Designing a minibinder for a Sporomusa ATP-binding protein

The starting design is a 71-residue minibinder that lays its first strand alongside a strand of its target, an ATP-binding protein from Sporomusa. Its second helix and the preceding loop rest against a target helix. All structures and binding effects here are computed predictions, not laboratory measurements.

Target: MSGLFHQGAKLQTFITRFKIYDKEQIPAFREQVRGVLGESDAGLLYVGFNEALNNAIAHSQALNNPVQPILVKLVIIKGKIIIIRIKNQQGGFSGNQLLTAIRTIRGDPFETVVDKESQRGLMLIDAIFDKVCYSRNGREIMMVKRLREKAG

Starting binder: DIVFDELDEEAIMTVIIEPEGDEVDLDALKAPFKDSKGVKIAKKDNTIYVAIYANDDKNALAKLKAAFDAQ

Computed backbone of the complex, before any changes:
Amino acid sequence: MSGLFHQGAKLQTFITRFKIYDKEQIPAFREQVRGVLGESDAGLLYVGFNEALNNAIAHSQALNNPVQPILVKLVIIKGKIIIIRIKNQQGGFSGNQLLTAIRTIRGDPFETVVDKESQRGLMLIDAIFDKVCYSRNGREIMMVKRLREKAG
Amino acid sequence: DIVFDELDEEAIMTVIIEPEGDEVDLDALKAPFKDSKGVKIAKKDNTIYVAIYANDDKNALAKLKAAFDAQ
């Protein structure tokens, strides 16, 4: 019997934290995340991660001065529950209001639209993950996915 | 002694592994990194702490997760 038979022994929590201070670090961080999530949910989790990271980068640059680290936390529970949190140290936008509008009226919330690219990215994120919400100040997004067993 | 909290200032990535019952084979986790100078792995109170200080292995997280999943 070669290899592991997945006999239910992998009941552990895996928590990874990144601090991104510099734009030169970003390609390496994407590659690290690809190595972990790149095949999860047929690659959709990696797509959703990158959309959320791109939003955080864009909002960090828009607020400018000085560059503050983007904080990323990736939690994998028993290989089944994926939790991703991405936090800016500055700025924020009314992400929860936009999410509510996306879920209710198909994404045209007059008061909460920051730009079309952020709106389209957030729609994609909300379609990929089971739970998506922002912190009250709009600086941190949390995304949760429960991976189903092979049949589901 | 000093835990990985103070190493976070220089680490580009930190990983915390919280096992749920079975003891993690620390040597198995270290094996993929035996020739790596920028990776430190320590155990405290059944929790595994990993600090990665150098960007010379773009697959470091995947290697660590694979070694962990093989437990």
């Amino acid at each position: 019997m070669s290899g592991l038979f997945h006999q239910g022994a992998k009941l552990q929590t895996f928590i990874t934290r990144f601090k991104i201070y510099d734009k030169e670090q970003i390609p390496a961080f994407r590659e690290q995340v690809r190595g972990v999530l790149g095949e999860s949910d047929a690659g959709l989790l990696y797509v959703g991660f990158n959309e959320a990271l791109n939003n955080a980068i864009a909002h960090s640059q828009a607020l400018n001065n000085p560059v503050q680290p983007i904080l990323v936390k990736l939690v994998i529970i028993k290989g089944k529950i994926i939790i991703i949190r991405i936090k800016n140290q500055q700025g924020g936008f009314s992400g929860n209001q936009l999410l509510t509008a996306i879920r209710t009226i198909r994404g045209d919330p007059f008061e909460t639209v920051v730009d079309k690219e952020s709106q389209r990215g957030l729609m994609l994120i909300d379609a990929i993950f089971d739970k998506v919400c922002y912190s009250r100040n709009g600086r941190e997004i949390m995304m949760v996915k429960r991976l189903r067993e092979k049949a589901g | 002694d000093i835990v990985f909290d103070e190493l976070d200032e220089e680490a580009i990535m930190t990983v915390i592994i919280e096992p749920e019952g079975d003891e993690v084979d620390l040597d198995a986790l270290k094996a993929p990194f035996k020739d790596s100078k920028g990776v430190k792995i320590a155990k405290k109170d059944n929790t595994i702490y990993v600090a990665i200080y150098a960007n010379d292995d773009k697959n470091a997280l995947a290697k660590l997760k694979a070694a962990f999943d093989a437990q």

The binder's Thr14, Ile16 and Glu18 make backbone hydrogen bonds to the target's Arg17, Ile15 and Thr13. Each round alters the best design so far, called the parent sequence.

What does Phe68His/Ala70Ile do? In the binder's second helix, Phe68 rests on target Gln12 and Ala70 grazes target Lys10. Prediction: the modelled interaction is about as strong, and the parent sequence stays. His68 keeps its contact and adds a backbone hydrogen bond to target Gln12, while Ile70 has no lasting partner.

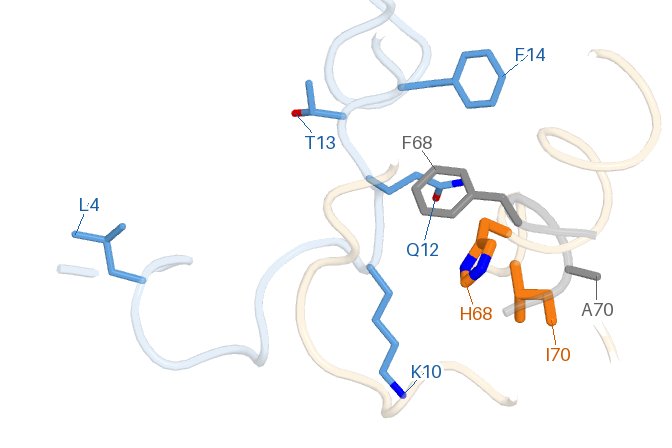
Phe68His/Ala70Ile near target Lys10 and Gln12, with old side chains gray, new ones orange and target residues blue. Dashes in these pictures mark polar contacts in a single prediction; the text follows the consensus of the predictions, so the two can differ.

How does Met13Asn fare? Met13, on the binder's first strand, lies against target Thr16, Phe18 and Gln32. Prediction: the modelled interaction gets weaker. No reliable pose emerges, but short, polar asparagine is probably a poor cover for the aromatic ring.

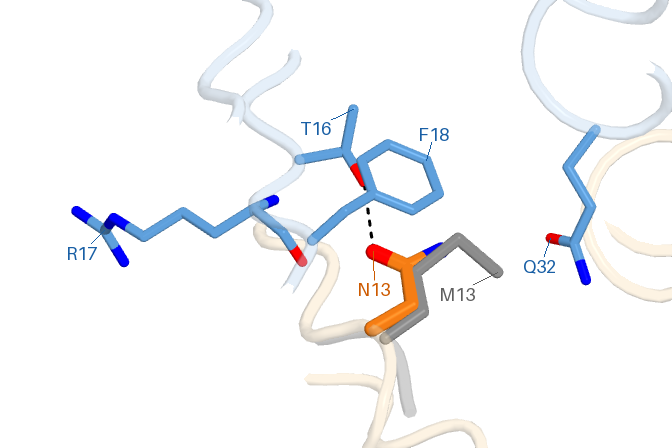
Met13Asn beside target Thr16, Phe18 and Gln32.

What about Asp57Glu? This binder loop residue hydrogen bonds through its backbone to target Gln32. Prediction: the substitution destabilizes the complex. The bond survives, but binder Lys58 loses touch with target Glu31, so the longer side chain may disturb the loop.

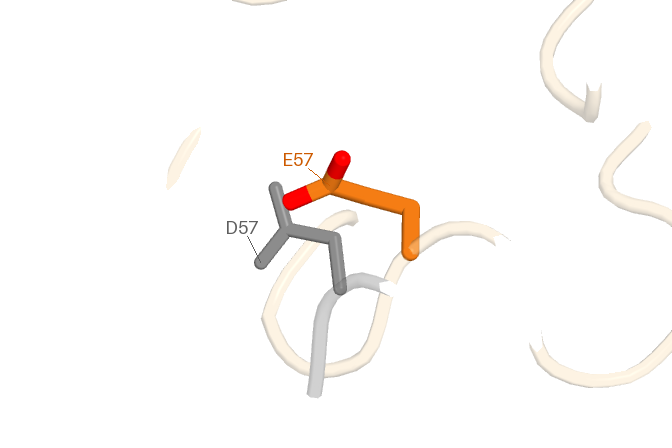
Asp57Glu, with no target residue close enough to draw.

What follows from Asp8Gln/Met13Ser? The binder's loop residue Asp8 brushes target Lys19, and Met13 covers target Thr16, Phe18 and Gln32. Prediction: modelled binding weakens. The pose is uncertain. Losing methionine's bulk is a plausible cause, though the two effects cannot be separated.

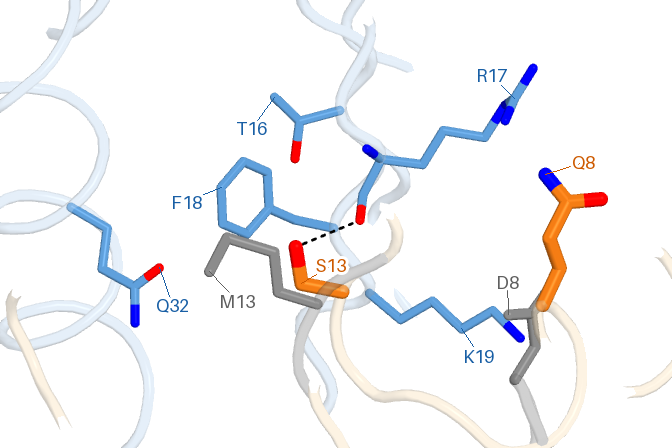
Asp8Gln/Met13Ser near target Thr16, Phe18, Lys19 and Gln32.

How does the complex respond to Leu61Arg? Leu61, in the binder's second helix, contacts target Thr16, Gln32 and Val36, and its backbone bonds to Gln32. Prediction: the complex is destabilized. The variant cannot be placed with confidence; a long, charged side chain likely fits badly in this largely nonpolar spot.

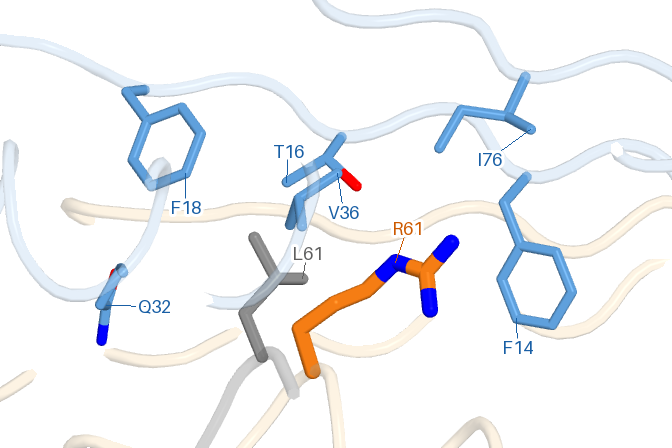
Leu61Arg among target Thr16, Phe18, Gln32 and Val36.

What happens with Val15Leu? Binder Val15 sits in the paired strand against target Phe14 and Thr16. Prediction: the modelled interaction gets weaker, with no dependable pose. Valine's branching near the backbone favors strands, and leucine may suit this one less well.

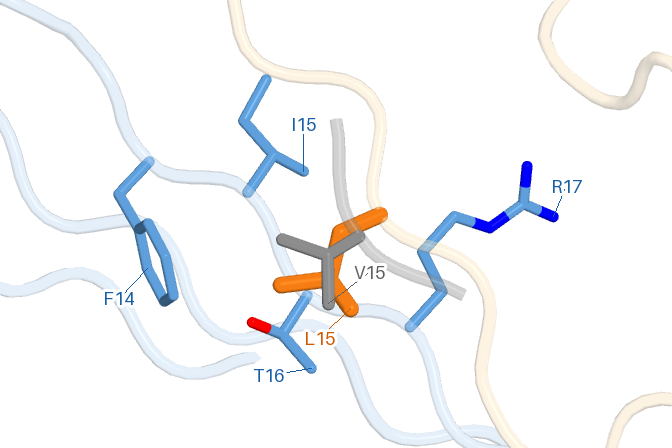
Val15Leu, laid onto the earlier design's pose, beside target Phe14 and Thr16.

What does Ile2Phe/Val39Ile bring? Neither Ile2, near the binder's N terminus, nor Val39, in its second strand, consistently touches the target. Prediction: the pair stabilizes the complex, and the variant becomes the parent sequence. Phe2 settles against target Lys73, Arg85, Lys87 and Glu140, whose long side chains offer hydrocarbon surface to a ring. Binder Ile12 also gains target Phe29. Ile39 makes no steady contact, so Phe2 seems the likelier contributor, but neither is tested alone.

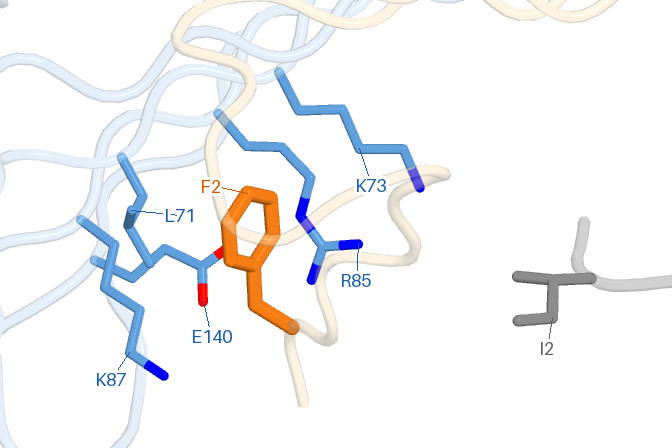
Ile2Phe, with the old binder laid onto the new pose, near target Lys73, Arg85, Lys87 and Glu140.

How does Met13Phe compare? Binder Met13 now touches target Phe18 and Gln32. Prediction: the modelled interaction is weaker. Phe13 keeps both partners, and binder Leu61 gains target Phe14, so the contacts do not explain the drop. A rigid ring may fit less well than flexible methionine.

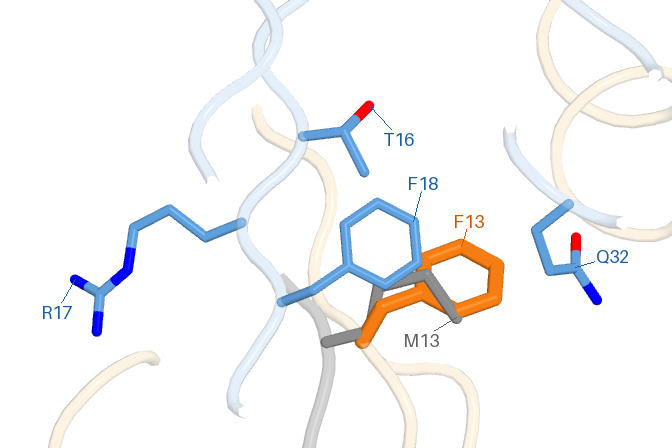
Met13Phe beside target Phe18 and Gln32.

What about Lys58Phe? In the binder loop before the second helix, Lys58 leans on target Glu31. Prediction: modelled binding is essentially unchanged, and the parent sequence stands. Phe58 reaches target Ala28 as well as Glu31, without clear benefit.

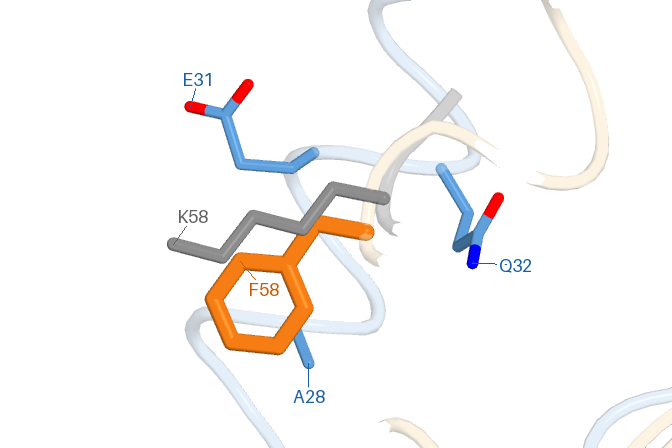
Lys58Phe near target Ala28 and Glu31.

What comes of Leu61Met? Binder Leu61 now nestles among target Thr16, Phe18, Gln32 and Val36. Prediction: the substitution destabilizes the complex. Met61 keeps the backbone bond to target Gln32 but misses Phe18, and binder Ile12 loses target Phe29. Leucine's branched shape seems to matter as well as its hydrophobicity.

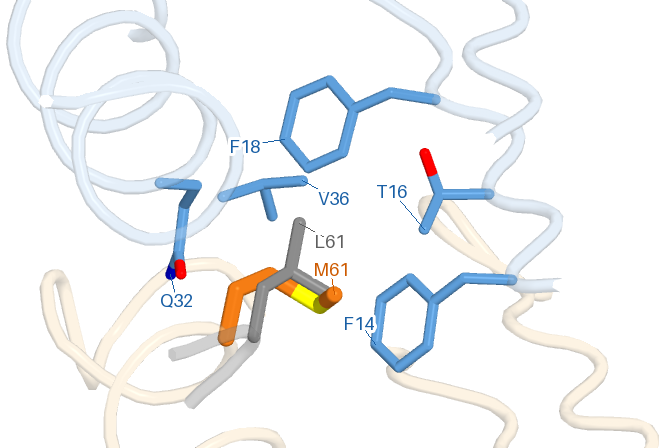
Leu61Met among target Thr16, Phe18, Gln32 and Val36.

What does Asn55Arg/Lys65Glu do? The binder's loop residue Asn55 touches target Ala28, and its helical Lys65 lies on target Phe14 and Val36. Prediction: the modelled interaction gets much weaker. Arg55 moves to target Tyr21, while Glu65 meets target Ser2, Gly3 and Leu4. Binder Lys58 and Ala60 lose their hold on the target helix. The binder appears to shift, and either substitution could be responsible.

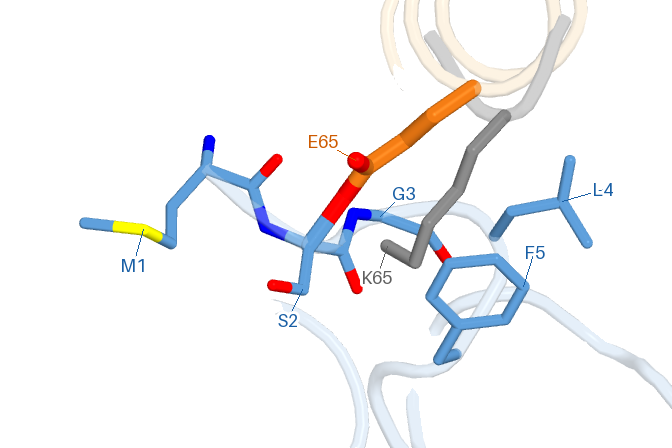
Lys65Glu, with the old binder laid onto the new pose, near target Ser2, Gly3 and Leu4.

How does Lys58Val fare? Binder Lys58 still leans on target Glu31. Prediction: the modelled interaction gets stronger, and Val58 joins the parent sequence. It touches target Ala28 and Glu31, just as phenylalanine does, so the advantage may come from a compact shape that suits the loop.

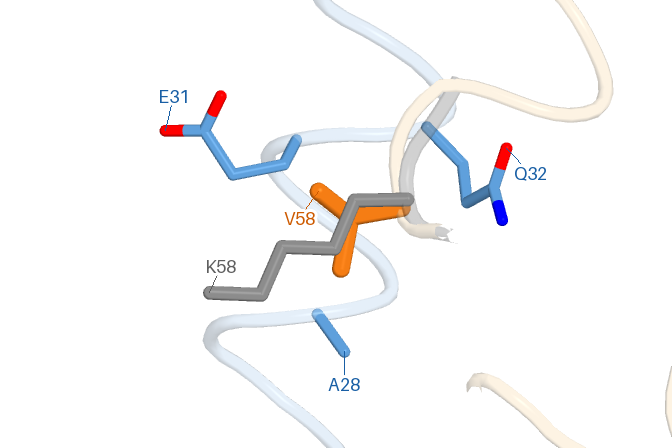
Lys58Val near target Ala28 and Glu31.

What does Met13Asn do in this background? Binder Met13 contacts target Phe18, Phe29 and Gln32. Prediction: the complex is destabilized. Asn13 hydrogen bonds to target Thr16 and the Arg17 backbone, but of its old partners keeps only Phe18. Binder Ile12 loses target Phe29, and binder Asn55 its bond to target Gln32. The new polar bonds apparently cannot repay these losses.

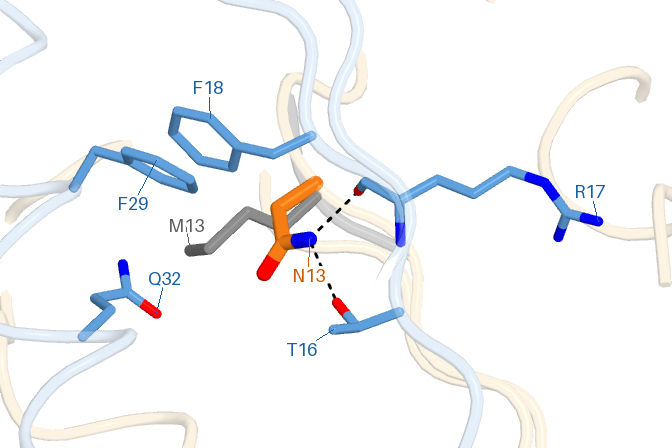
Met13Asn near target Thr16, Arg17, Phe18 and Phe29.

What happens with Ala60Ser? Ala60, in the binder's second helix, bonds to target Gln32 through its backbone. Prediction: modelled binding holds level, and the parent sequence is retained. Ser60 adds a side-chain bond to the same glutamine, perhaps worth little more than the bonds to water it replaces.

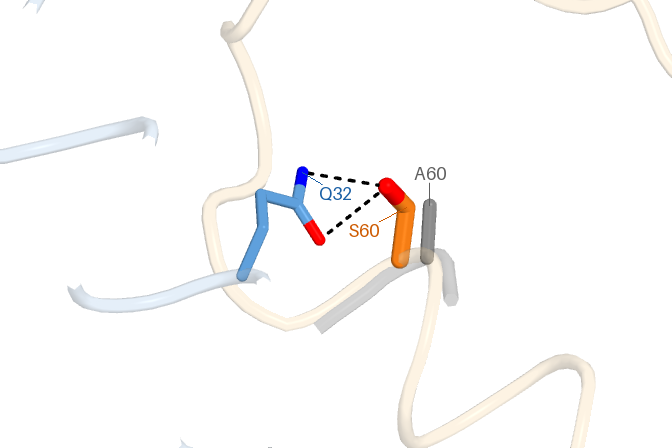
Ala60Ser beside target Gln32.

And Asp22Ser/Ala60Ile? The binder's loop residue Asp22 skims target Gly8 and Ala9, while Ala60 makes its backbone bond to target Gln32. Prediction: the complex is about as stable, so neither substitution is kept. Ser22 has no steady partner, and binder Ile12 and Asn55 lose contacts. Ile60 preserves the backbone bond, which needs no particular side chain.

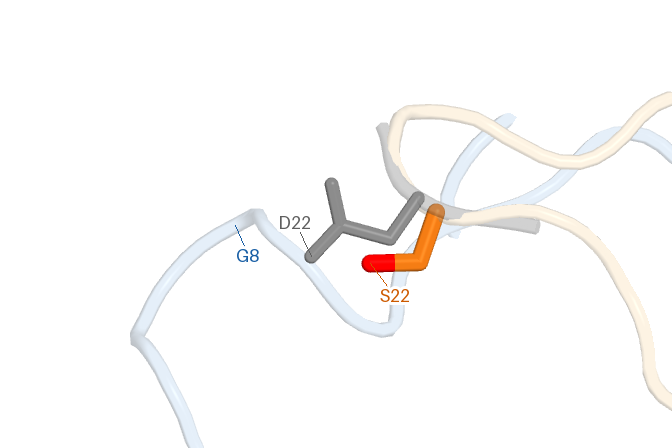
Asp22Ser near target Gly8.

What follows from Asn55Trp? Binder Asn55 touches target Ala28 and hydrogen bonds to target Gln32. Prediction: the modelled interaction weakens. Trp55 spreads over target Phe18, Gln25, Ala28, Phe29 and Gln32, but the hydrogen bond goes, and binder Ile12 loses target Phe29. The large ring may crowd out better-fitting contacts.

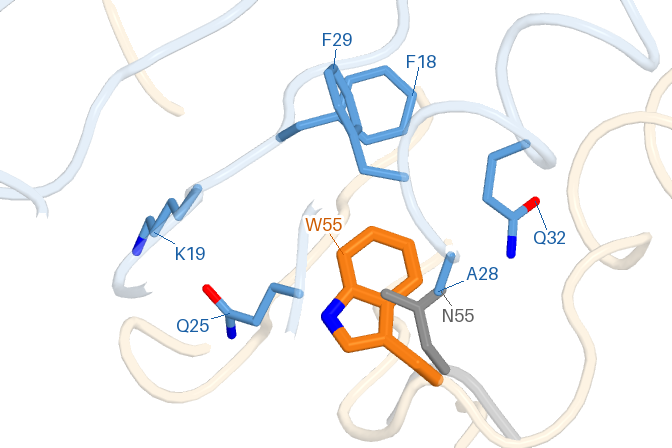
Asn55Trp among target Phe18, Gln25, Ala28, Phe29 and Gln32.

How does the complex respond to Ala62Gly? Ala62, in the binder's second helix, sits against target Gly35. Prediction: the substitution stabilizes the complex and enters the parent sequence. Gly62 only grazes target Gly35, but binder Val58 gains a backbone-to-backbone bond with target Gln32. Removing a methyl group may let the helices approach more closely.

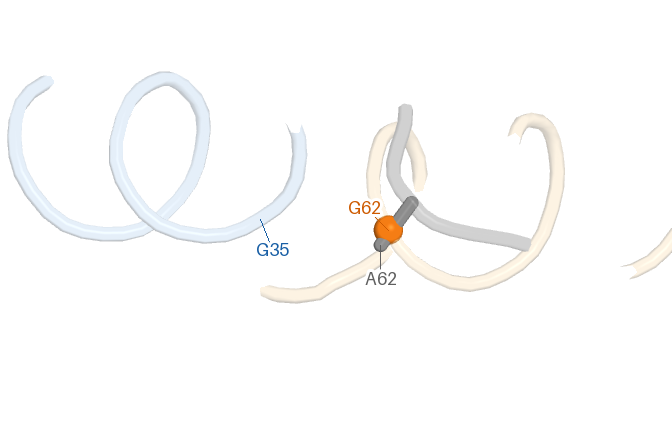
Ala62Gly beside target Gly35.

What does Met13Asn do alongside Gly62? Binder Met13 rests on target Phe18 and Gln32. Prediction: the modelled interaction becomes far weaker. Asn13 bonds to target Thr16 and still touches Phe18, but binder Ile12 loses target Phe29, and binder Glu18 and Glu20 lose backbone bonds to target Gln12 and Lys10. Methionine may help hold the whole strand in place.

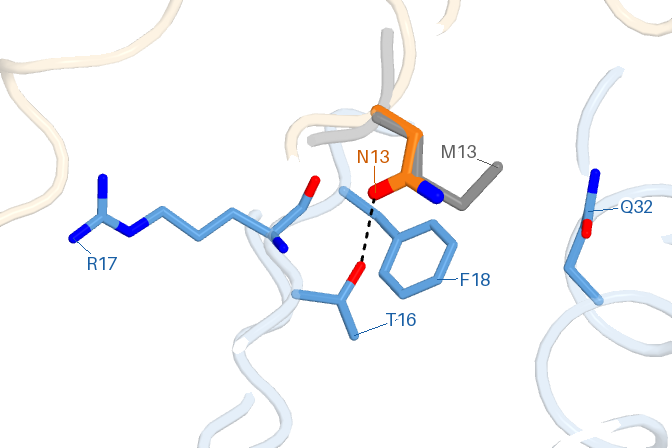
Met13Asn near target Thr16, Phe18 and Gln32.

What about Lys65Ser? Binder Lys65 lies on target Phe5 and Val36 and hydrogen bonds to the backbone of target Leu4. Prediction: the complex is strongly destabilized. Ser65 touches only target Leu4, and binder Asn55, Val58 and Ala60 lose their bonds to target Gln32. Lysine's long stem and charged tip probably anchor the helix.

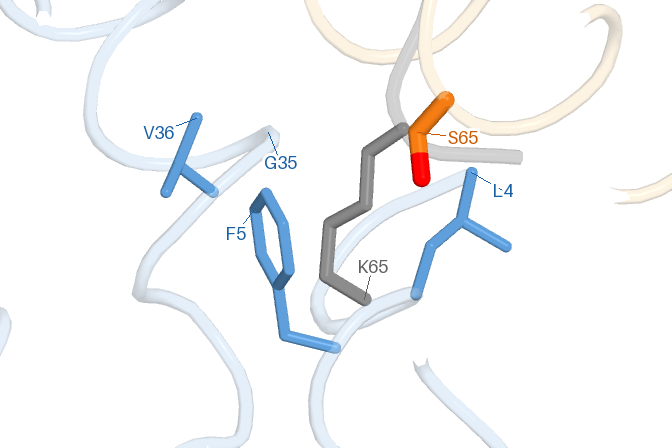
Lys65Ser near target Leu4, Phe5 and Val36.

The best design overall carries Ile2Phe/Val39Ile/Lys58Val/Ala62Gly. Its modelled interaction is much stronger than the starting design's, and its interface is predicted with confidence.

Final binder: DFVFDELDEEAIMTVIIEPEGDEVDLDALKAPFKDSKGIKIAKKDNTIYVAIYANDDVNALGKLKAAFDAQ

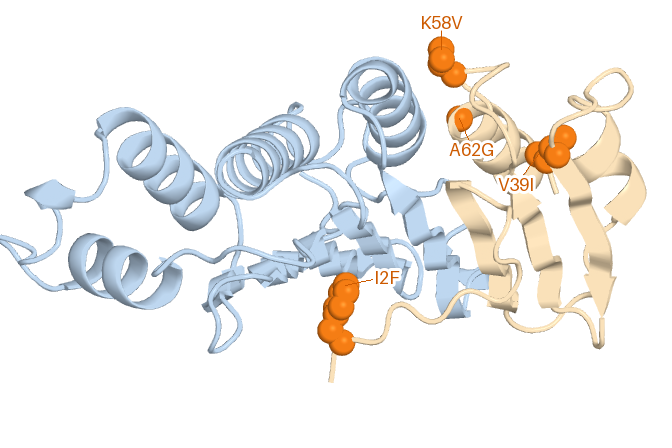
The final complex, with the target pale blue, the binder pale orange and side chains that differ from the start as orange spheres.

The predictions favor a binder that pairs its backbone with the target strand from Gln12 to Lys19, with flexible, nonpolar Met13 over target Phe18 and strand-friendly Val15 on target Phe14. Along the target helix, they favor binder Asn55 and Asp57 bonding to target Gln32, compact Val58 by target Ala28 and Glu31, branched Leu61 against target Val36, and tiny Gly62 opposite target Gly35. Binder Lys65 supplies the reach to the target's N-terminal loop. Aromatic Phe2 appears useful by target Lys73, Arg85, Lys87 and Glu140, although it is only seen together with Ile39, and binder position 60 looks tolerant.

The modelled results argue against small polar residues or phenylalanine at binder position 13, leucine at 15, tryptophan at 55, glutamate at 57, arginine or methionine at 61, and serine at 65. Extra bulk or a new hydrogen bond is not, by itself, enough to strengthen predicted binding.